Q: We have a bacterial HTH arsR-type domain-containing protein as the target and an antibody Fv as the binder.

Target: MKKTASAFKAIGEPNRLKIVELLSSGEKCVCEIEAALDLPQNLVSHHLRVLREADLITVCCEAQWKHYSLNKKSINSLAKNLQNLTHKKCSNISPRKSCTL

Starting design: VH: DVQLQESGPSLVKPSQTLSLTCSVTGDSITNRSWSWIRKFPGNRLEYMGYVTNDGYTYYNPSLKSRISITRDTSKNQYYLDLNSVTTEDTATYYCANYTGKYWGQGTLVTVSA VL: DIVLTQSPATLSVTPGNSVSLSCRASQSVGFYLHWYQQKSHESPRLLIKYAIFLDSGIPSRFRGRGRGTRFRLSINSVETEDFGMYFCQQTDTDNVTFGGGTKLEIK

This is the structural model for those sequences.
Amino acid sequence: MKKTASAFKAIGEPNRLKIVELLSSGEKCVCEIEAALDLPQNLVSHHLRVLREADLITVCCEAQWKHYSLNKKSINSLAKNLQNLTHKKCSNISPRKSCTL
Amino acid sequence: DVQLQESGPSLVKPSQTLSLTCSVTGDSITNRSWSWIRKFPGNRLEYMGYVTNDGYTYYNPSLKSRISITRDTSKNQYYLDLNSVTTEDTATYYCANYTGKYWGQGTLVTVSA
Amino acid sequence: DIVLTQSPATLSVTPGNSVSLSCRASQSVGFYLHWYQQKSHESPRLLIKYAIFLDSGIPSRFRGRGRGTRFRLSINSVETEDFGMYFCQQTDTDNVTFGGGTKLEIK
């Protein structure tokens, strides 16, 4: 539950969601991500760090260039955790007292 | 197809505030970062500053207390205000996105008594 | 401030010949160096981003190279439409700077 909340917090920001969307079509170099976001490099680097620390993306260094990819396993697990909440069956339905007290 | 267009006065008196508007079409200004750049007589370019997609600003230290860059997201416009101008501020002013793919046509502003 | 020094200030060339323009940074900017072309009465045009990558729609006769403090823009077989000003720009820091430019003119 803490892992799930941290992952949603990481992608619940417009720039970070755009990064995840960009990576949905495959691996991108850092320059491609920066150009697509149209942001200064230090701000993009911050967003990439937040996503990587939440285990939502992976990084590989090749010829001194950083390349990023989705962590599809982590993202799929997040989607499954949400679905599981909507599929739980109510075991008992008892009348609720008013929430005003 | 993103397009930018500068508008504002072509003549400003010394000590006044130079105010320019950049009108953006083809994309929301909240999707990109936006810059003001000026070109002096003699072909020298100066980067003036930027505003990010979420409203953070950066200003060139040489302009520090004189410059302001603001946005109106409902009009899809962003603005340059340059206070206390002198004849040395005479230049062609450009708006552009941060990565420099899209530029306005530029507007010449002359500062003269 | 990171100072970008462009040389030569003016470069005269006969169309069909190749040229190379220089940009030197006062400190390392990594690969955060970009090249622009500006013709008379036009806005700047992005040519090369991140030292080596052609922007979309830019002819393949343009080539960028370099990293750190020393960068070059090459134009293979200059065409008459290539004459104008060329500027380098660094974005390694928030204090974005341009070089002084190189004027490419017909010999």

How does the design sit?

A: With each chain numbered sequentially, the heavy chain gathers around the target loop D38, L39 and P40. The light chain meets the target's helical residues C31, E34 and Q41, plus W65 on a strand. Every structure and binding effect here is computed, so however believable, none is a measurement.

Q: Suppose this design, our reference, acquires light-chain T93P. Which way does binding move?

A: Upward, by prediction, so this mutant becomes the reference. In CDR-L3, threonine makes no lasting contact, whereas proline rests against target P40, Q41 and N42. That added fit may outweigh the loss of light-chain D92's hydrogen bonds to target Q41.

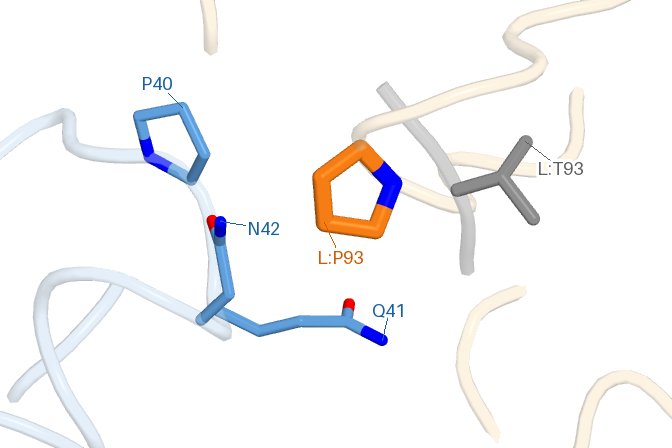
Light-chain T93P beside target P40, Q41 and N42, with the old side chain gray, the new one orange and target residues blue. The close-ups each come from a single predicted structure, whose polar contacts are dashed; a bond that most other predictions lack is treated as absent in the text.

Q: Would you expect heavy-chain Y98S to help engage the target?

A: No, it should hinder engagement severely. This CDR-H3 tyrosine lies across target D38, L39 and P40, and its backbone hydrogen-bonds to D38. With serine, no reliable binding arrangement emerges, suggesting that the loop needs a broad side chain against it.

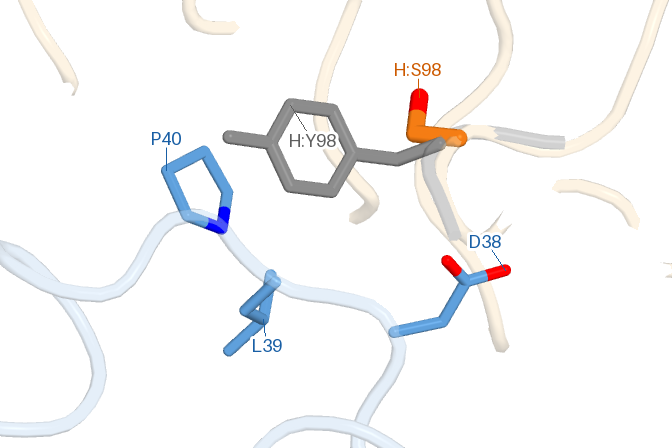
Heavy-chain Y98S, laid onto the earlier design's pose, with target D38, L39 and P40.

Q: Is the antibody a worse binder after heavy-chain N53H?

A: Yes, it is predicted to bind worse. Like asparagine, histidine at this CDR-H2 position hydrogen-bonds to target N15 and touches L39, and it also presses against N15. The contacts leave the decline unexplained.

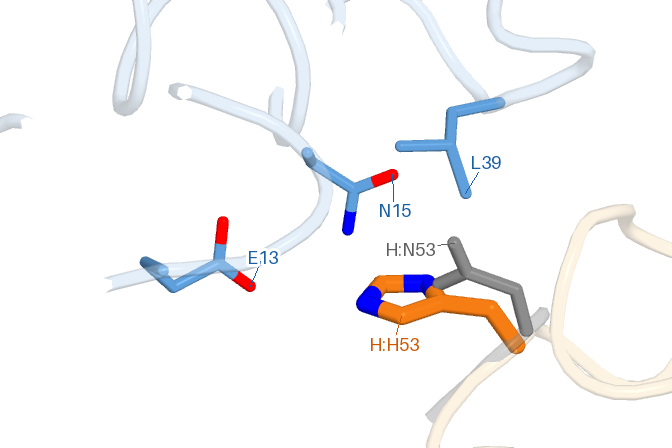
Heavy-chain N53H near target E13, N15 and L39.

Q: Does light-chain Y32L bring stronger binding than the reference?

A: No, predicted binding weakens. The CDR-L1 tyrosine hydrogen-bonds to target E34 and lies against E34 and Q41. Leucine, shorter and without a donor, keeps only Q41. Light-chain Y50 takes up E34, apparently without compensating, and light-chain P93 loses touch with Q41.

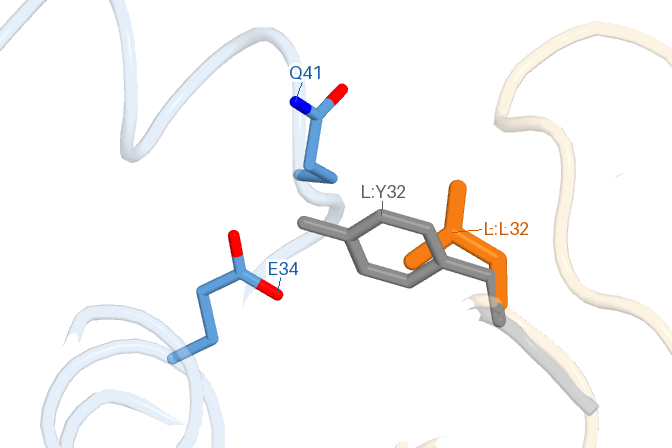
Light-chain Y32L with target E34 and Q41.

Q: What is heavy-chain S33T likely to do to binding?

A: Likely nothing, so the reference stays. In CDR-H1, both residues bond to the backbone of target D38 through their own backbone and their hydroxyl. Threonine adds a contact with target P40, to no evident benefit.

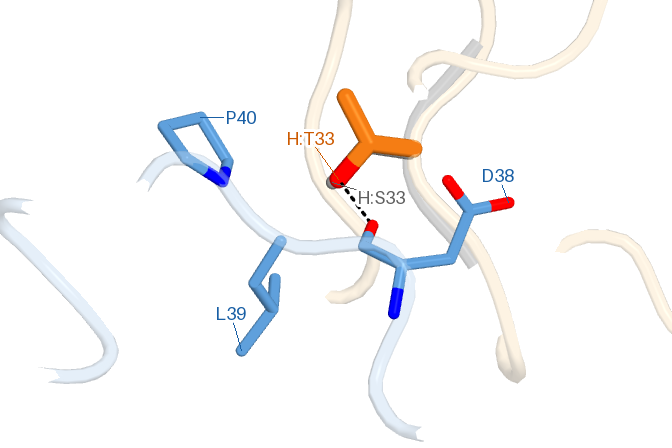
Heavy-chain S33T beside target D38, L39 and P40.

Q: If the reference acquires light-chain Y32W, where does binding go?

A: Downward, most likely. Tryptophan still hydrogen-bonds to target E34 and adds a bond to Q41, but no longer nestles against E34. Since leucine also falls short, tyrosine's particular combination of shape and hydroxyl seems to suit this spot.

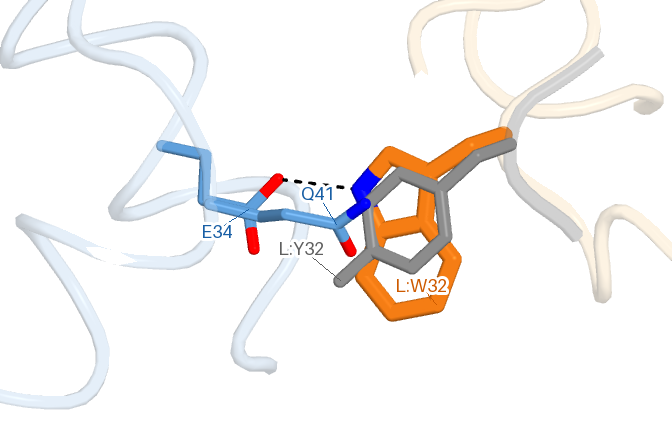
Light-chain Y32W with target E34 and Q41.

Q: Should heavy-chain N97D help the binder engage?

A: No, it is expected to hinder engagement. The CDR-H3 asparagine hydrogen-bonds to target D38. Aspartate loses that bond and sets one negative charge beside another, a probable source of repulsion. Heavy-chain T99 also stops resting against D38.

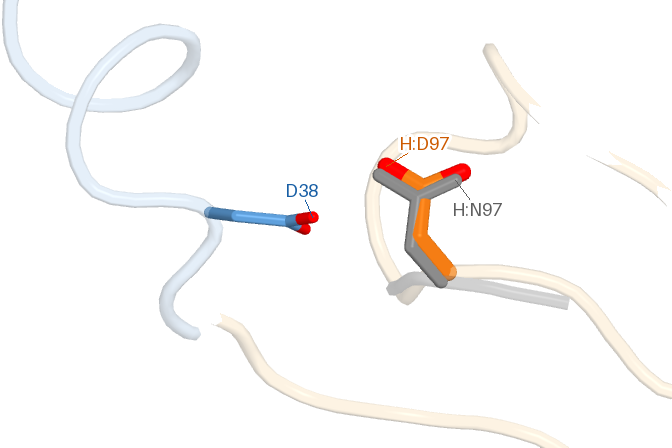
Heavy-chain N97D next to target D38.

Q: Is binding worse after heavy-chain S33P, T52N and N97A together with light-chain P93K?

A: Yes, far worse in the prediction, and the mutant has no trustworthy placement. In the reference, heavy-chain S33 and N97 bond to target D38, heavy-chain T52 touches P40 and L43, and light-chain P93 meets P40 through N42. Proline lacks a backbone NH and alanine lacks asparagine's amide, so the hold on D38 may suffer, but no single substitution can be blamed.

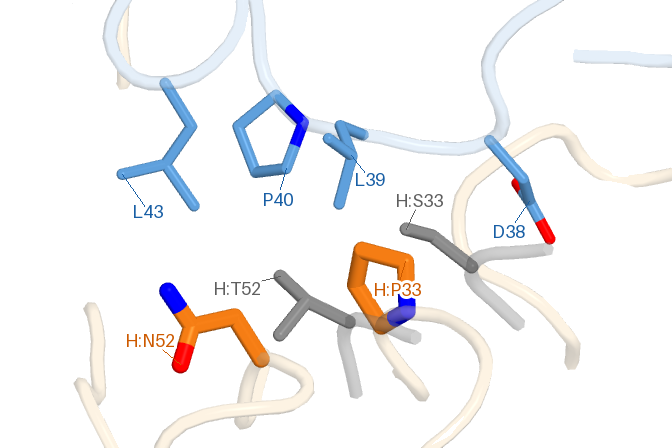
Heavy-chain S33P and T52N with target D38, L39, P40 and L43.

Q: Do heavy-chain T52I, N53L and Y98E with light-chain Y32T strengthen binding?

A: No, predicted binding weakens greatly, and the model cannot place this mutant with confidence. The substitutions remove the side chains that bond to target N15 and E34, and swap the ring covering the target loop for an acid, probably unwelcome near D38. Their separate effects are unknown.

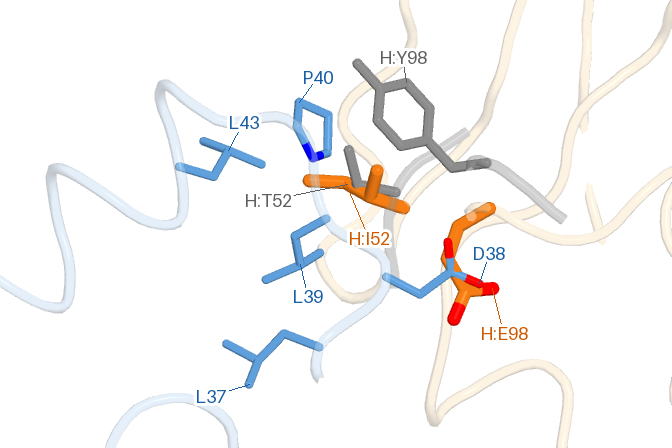
Heavy-chain Y98E and T52I, laid onto the earlier design's pose, with target L37, D38, L39, P40 and L43.

Q: What is heavy-chain Y50H likely to do?

A: Likely diminish binding sharply. This CDR-H2 tyrosine leans on target P40, and with histidine the modelled complex becomes uncertain. Aromatic faces pair well with proline, and a smaller, more polar ring may serve poorly.

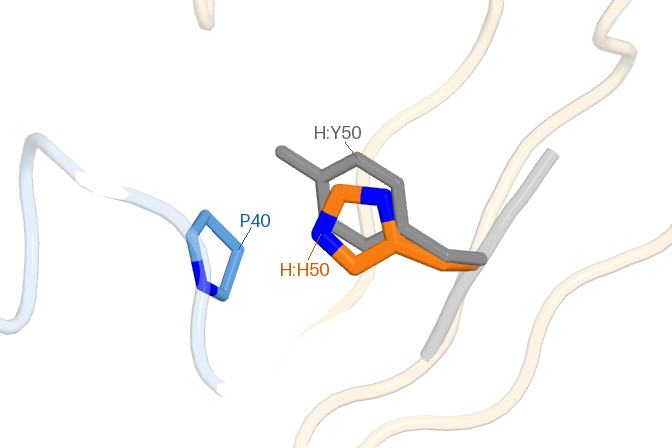
Heavy-chain Y50H beside target P40.

Q: Imagine the reference with heavy-chain Y50F and Y98W plus light-chain Y50R and P93Y. Which way does binding move?

A: Far downward, most likely. The new heavy-chain rings keep their contacts with the target loop, and light-chain R50 in CDR-L2 gains a salt bridge to target E34. However, light-chain Y93 only grazes target Q41, heavy-chain R32 loses a salt bridge to D38, and heavy-chain T52 shifts from P40 and L43 to L39. The bulkier residues may disturb the seating around the loop.

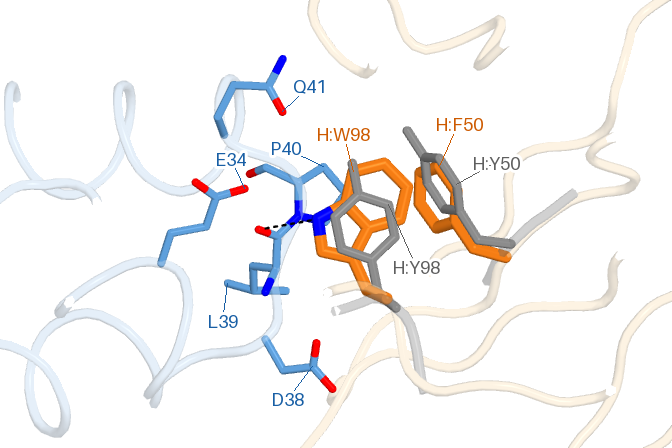
Heavy-chain Y98W and Y50F with target E34, D38, L39, P40 and Q41.

Q: Would you expect heavy-chain Y98F with light-chain F31W, Y32F and P93L to help?

A: No, they should hinder engagement badly, and no dependable pose is found. Light-chain position 32 loses the hydroxyl that bonds to target E34, while the side chains facing W65 and the P40 region also change. The damage cannot be assigned to any one of them.

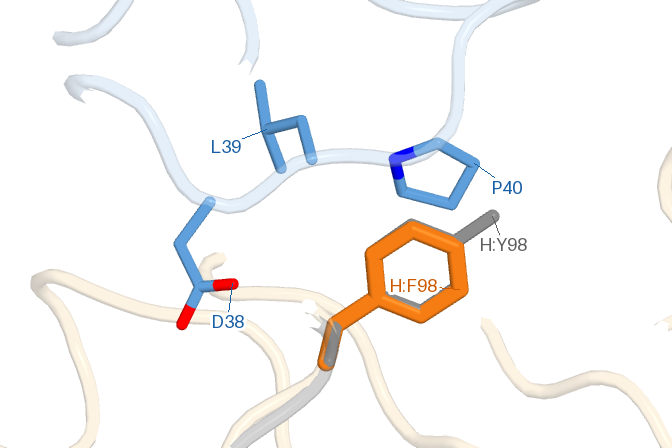
Heavy-chain Y98F against target D38, L39 and P40.

Q: Is it a worse binder after heavy-chain N31L and light-chain F31L, Y32W and F53A?

A: Yes, it is predicted to bind far worse. Heavy-chain position 31 skims target K18 and L37 either way. Light-chain L31 still meets target W65, and W32 contacts V30, E34 and Q41, but A53 gives up phenylalanine's contacts with C31 and W65. That lost cover may contribute, and Y32W is already unfavorable alone.

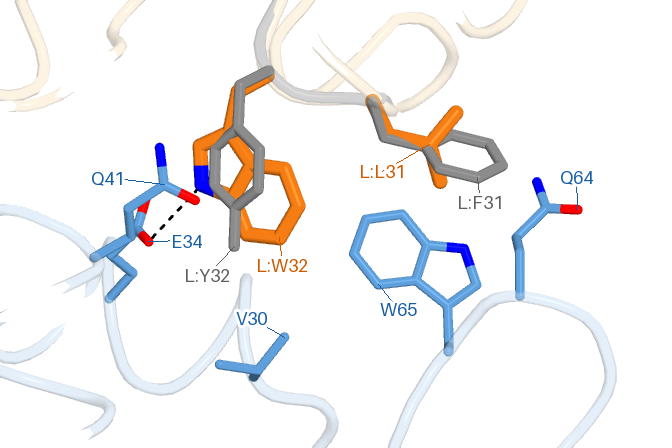
Light-chain Y32W and F31L with target V30, E34, Q41, Q64 and W65.

Q: Does heavy-chain S33A give stronger binding than the reference?

A: Yes, stronger binding is predicted, and this mutant becomes the reference. Alanine loses the hydroxyl's bond to target D38, keeps the backbone-to-backbone bond and settles against L39. With threonine making no difference, the inference is that a small nonpolar side chain suits this place better than a hydroxyl-bearing one.

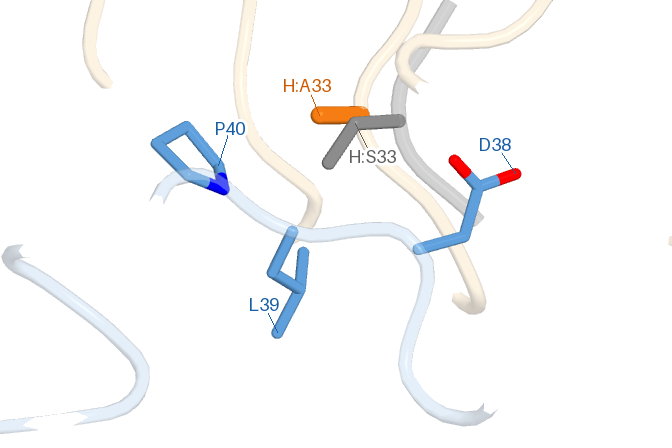
Heavy-chain S33A beside target D38, L39 and P40.

Q: What are light-chain Y32N, Y50F, F53Y and D92L likely to do?

A: Likely diminish binding a great deal. Light-chain N32 hardly reaches target Q41 and loses tyrosine's bonds to E34 and Q41. The new F50 adds contact with target E34, Y53 trades C31 for W65, and L92 loses a faint contact with Q41. Losing Y32 is a plausible cause, though it is not isolated here.

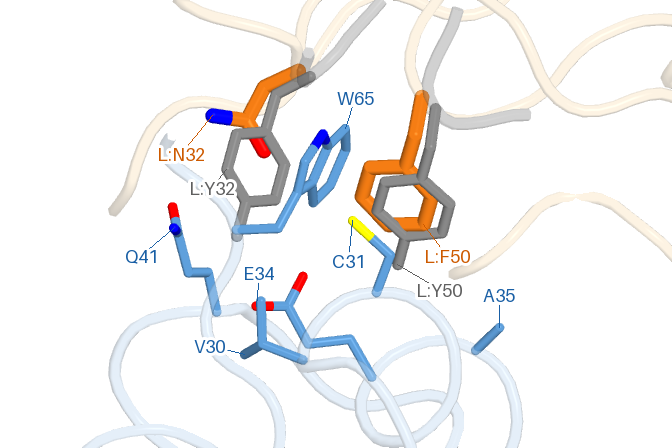
Light-chain Y50F and Y32N with target V30, C31, E34, A35, Q41 and W65.

Q: If the reference acquires heavy-chain Y98F and T99L with light-chain F31H and P93T, where does binding go?

A: Upward, by prediction, making this the new reference. Heavy-chain F98 keeps tyrosine's contacts with the target loop. Heavy-chain L99 gives up threonine's side-chain bond to D38, keeps the backbone bond and reaches target A35. Light-chain H31 stays against target W65, and P93 has no lasting contact in the preceding reference, so restoring threonine may cost little.

Nearby, light-chain Y50 gains contact with target E34 and a bond to A35's backbone, and light-chain I52 meets W65. Broader contact with the helix may explain the gain, but the credit belongs to the set.

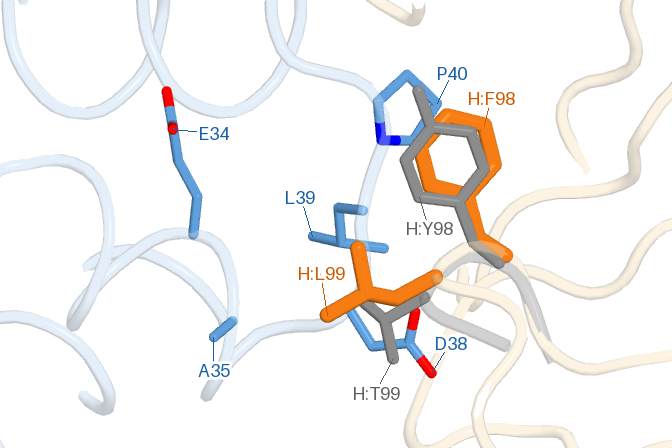
Heavy-chain Y98F and T99L with target E34, A35, D38, L39 and P40.

Q: Which design is best overall?

A: That mutant, which has a confidently modelled interface and is predicted to bind far better than the start. It carries heavy-chain S33A, Y98F and T99L and light-chain F31H, with light-chain position 93 back to threonine.

Final design: VH: DVQLQESGPSLVKPSQTLSLTCSVTGDSITNRAWSWIRKFPGNRLEYMGYVTNDGYTYYNPSLKSRISITRDTSKNQYYLDLNSVTTEDTATYYCANFLGKYWGQGTLVTVSA VL: DIVLTQSPATLSVTPGNSVSLSCRASQSVGHYLHWYQQKSHESPRLLIKYAIFLDSGIPSRFRGRGRGTRFRLSINSVETEDFGMYFCQQTDTDNVTFGGGTKLEIK

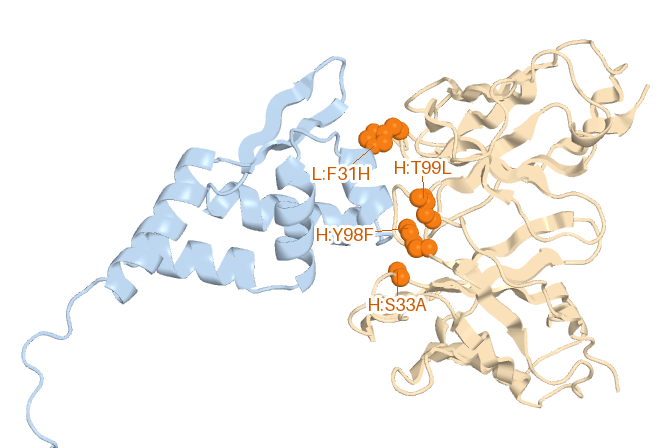
The whole final complex, with the target pale blue, the binder pale orange and side chains that differ from the start as orange spheres.

Q: What does this target want from a binder?

A: The predictions favor a close hold on its D38, L39 and P40 loop. D38 takes backbone hydrogen bonds from heavy-chain positions 33, 98 and 99, a side-chain bond from N97 and a salt bridge from R32. Around these, they favor small, nonpolar alanine at heavy-chain 33, tyrosine at 50, asparagine at 53 for target N15, and tyrosine or phenylalanine at 98. Leucine at 99 has support only in combination.

On the light chain, they favor tyrosine at 32 for target E34 and Q41. The best design also keeps Y50 against the helix and rings at 31 and 53 against target W65, while proline's benefit at 93 seems to depend on context.

They disfavor an acid at heavy-chain 97 beside target D38, serine at 98, histidine at 50 or 53, and leucine or tryptophan in place of light-chain Y32. An extra hydrogen bond or salt bridge is no guarantee of better predicted binding, particularly when existing packing is lost.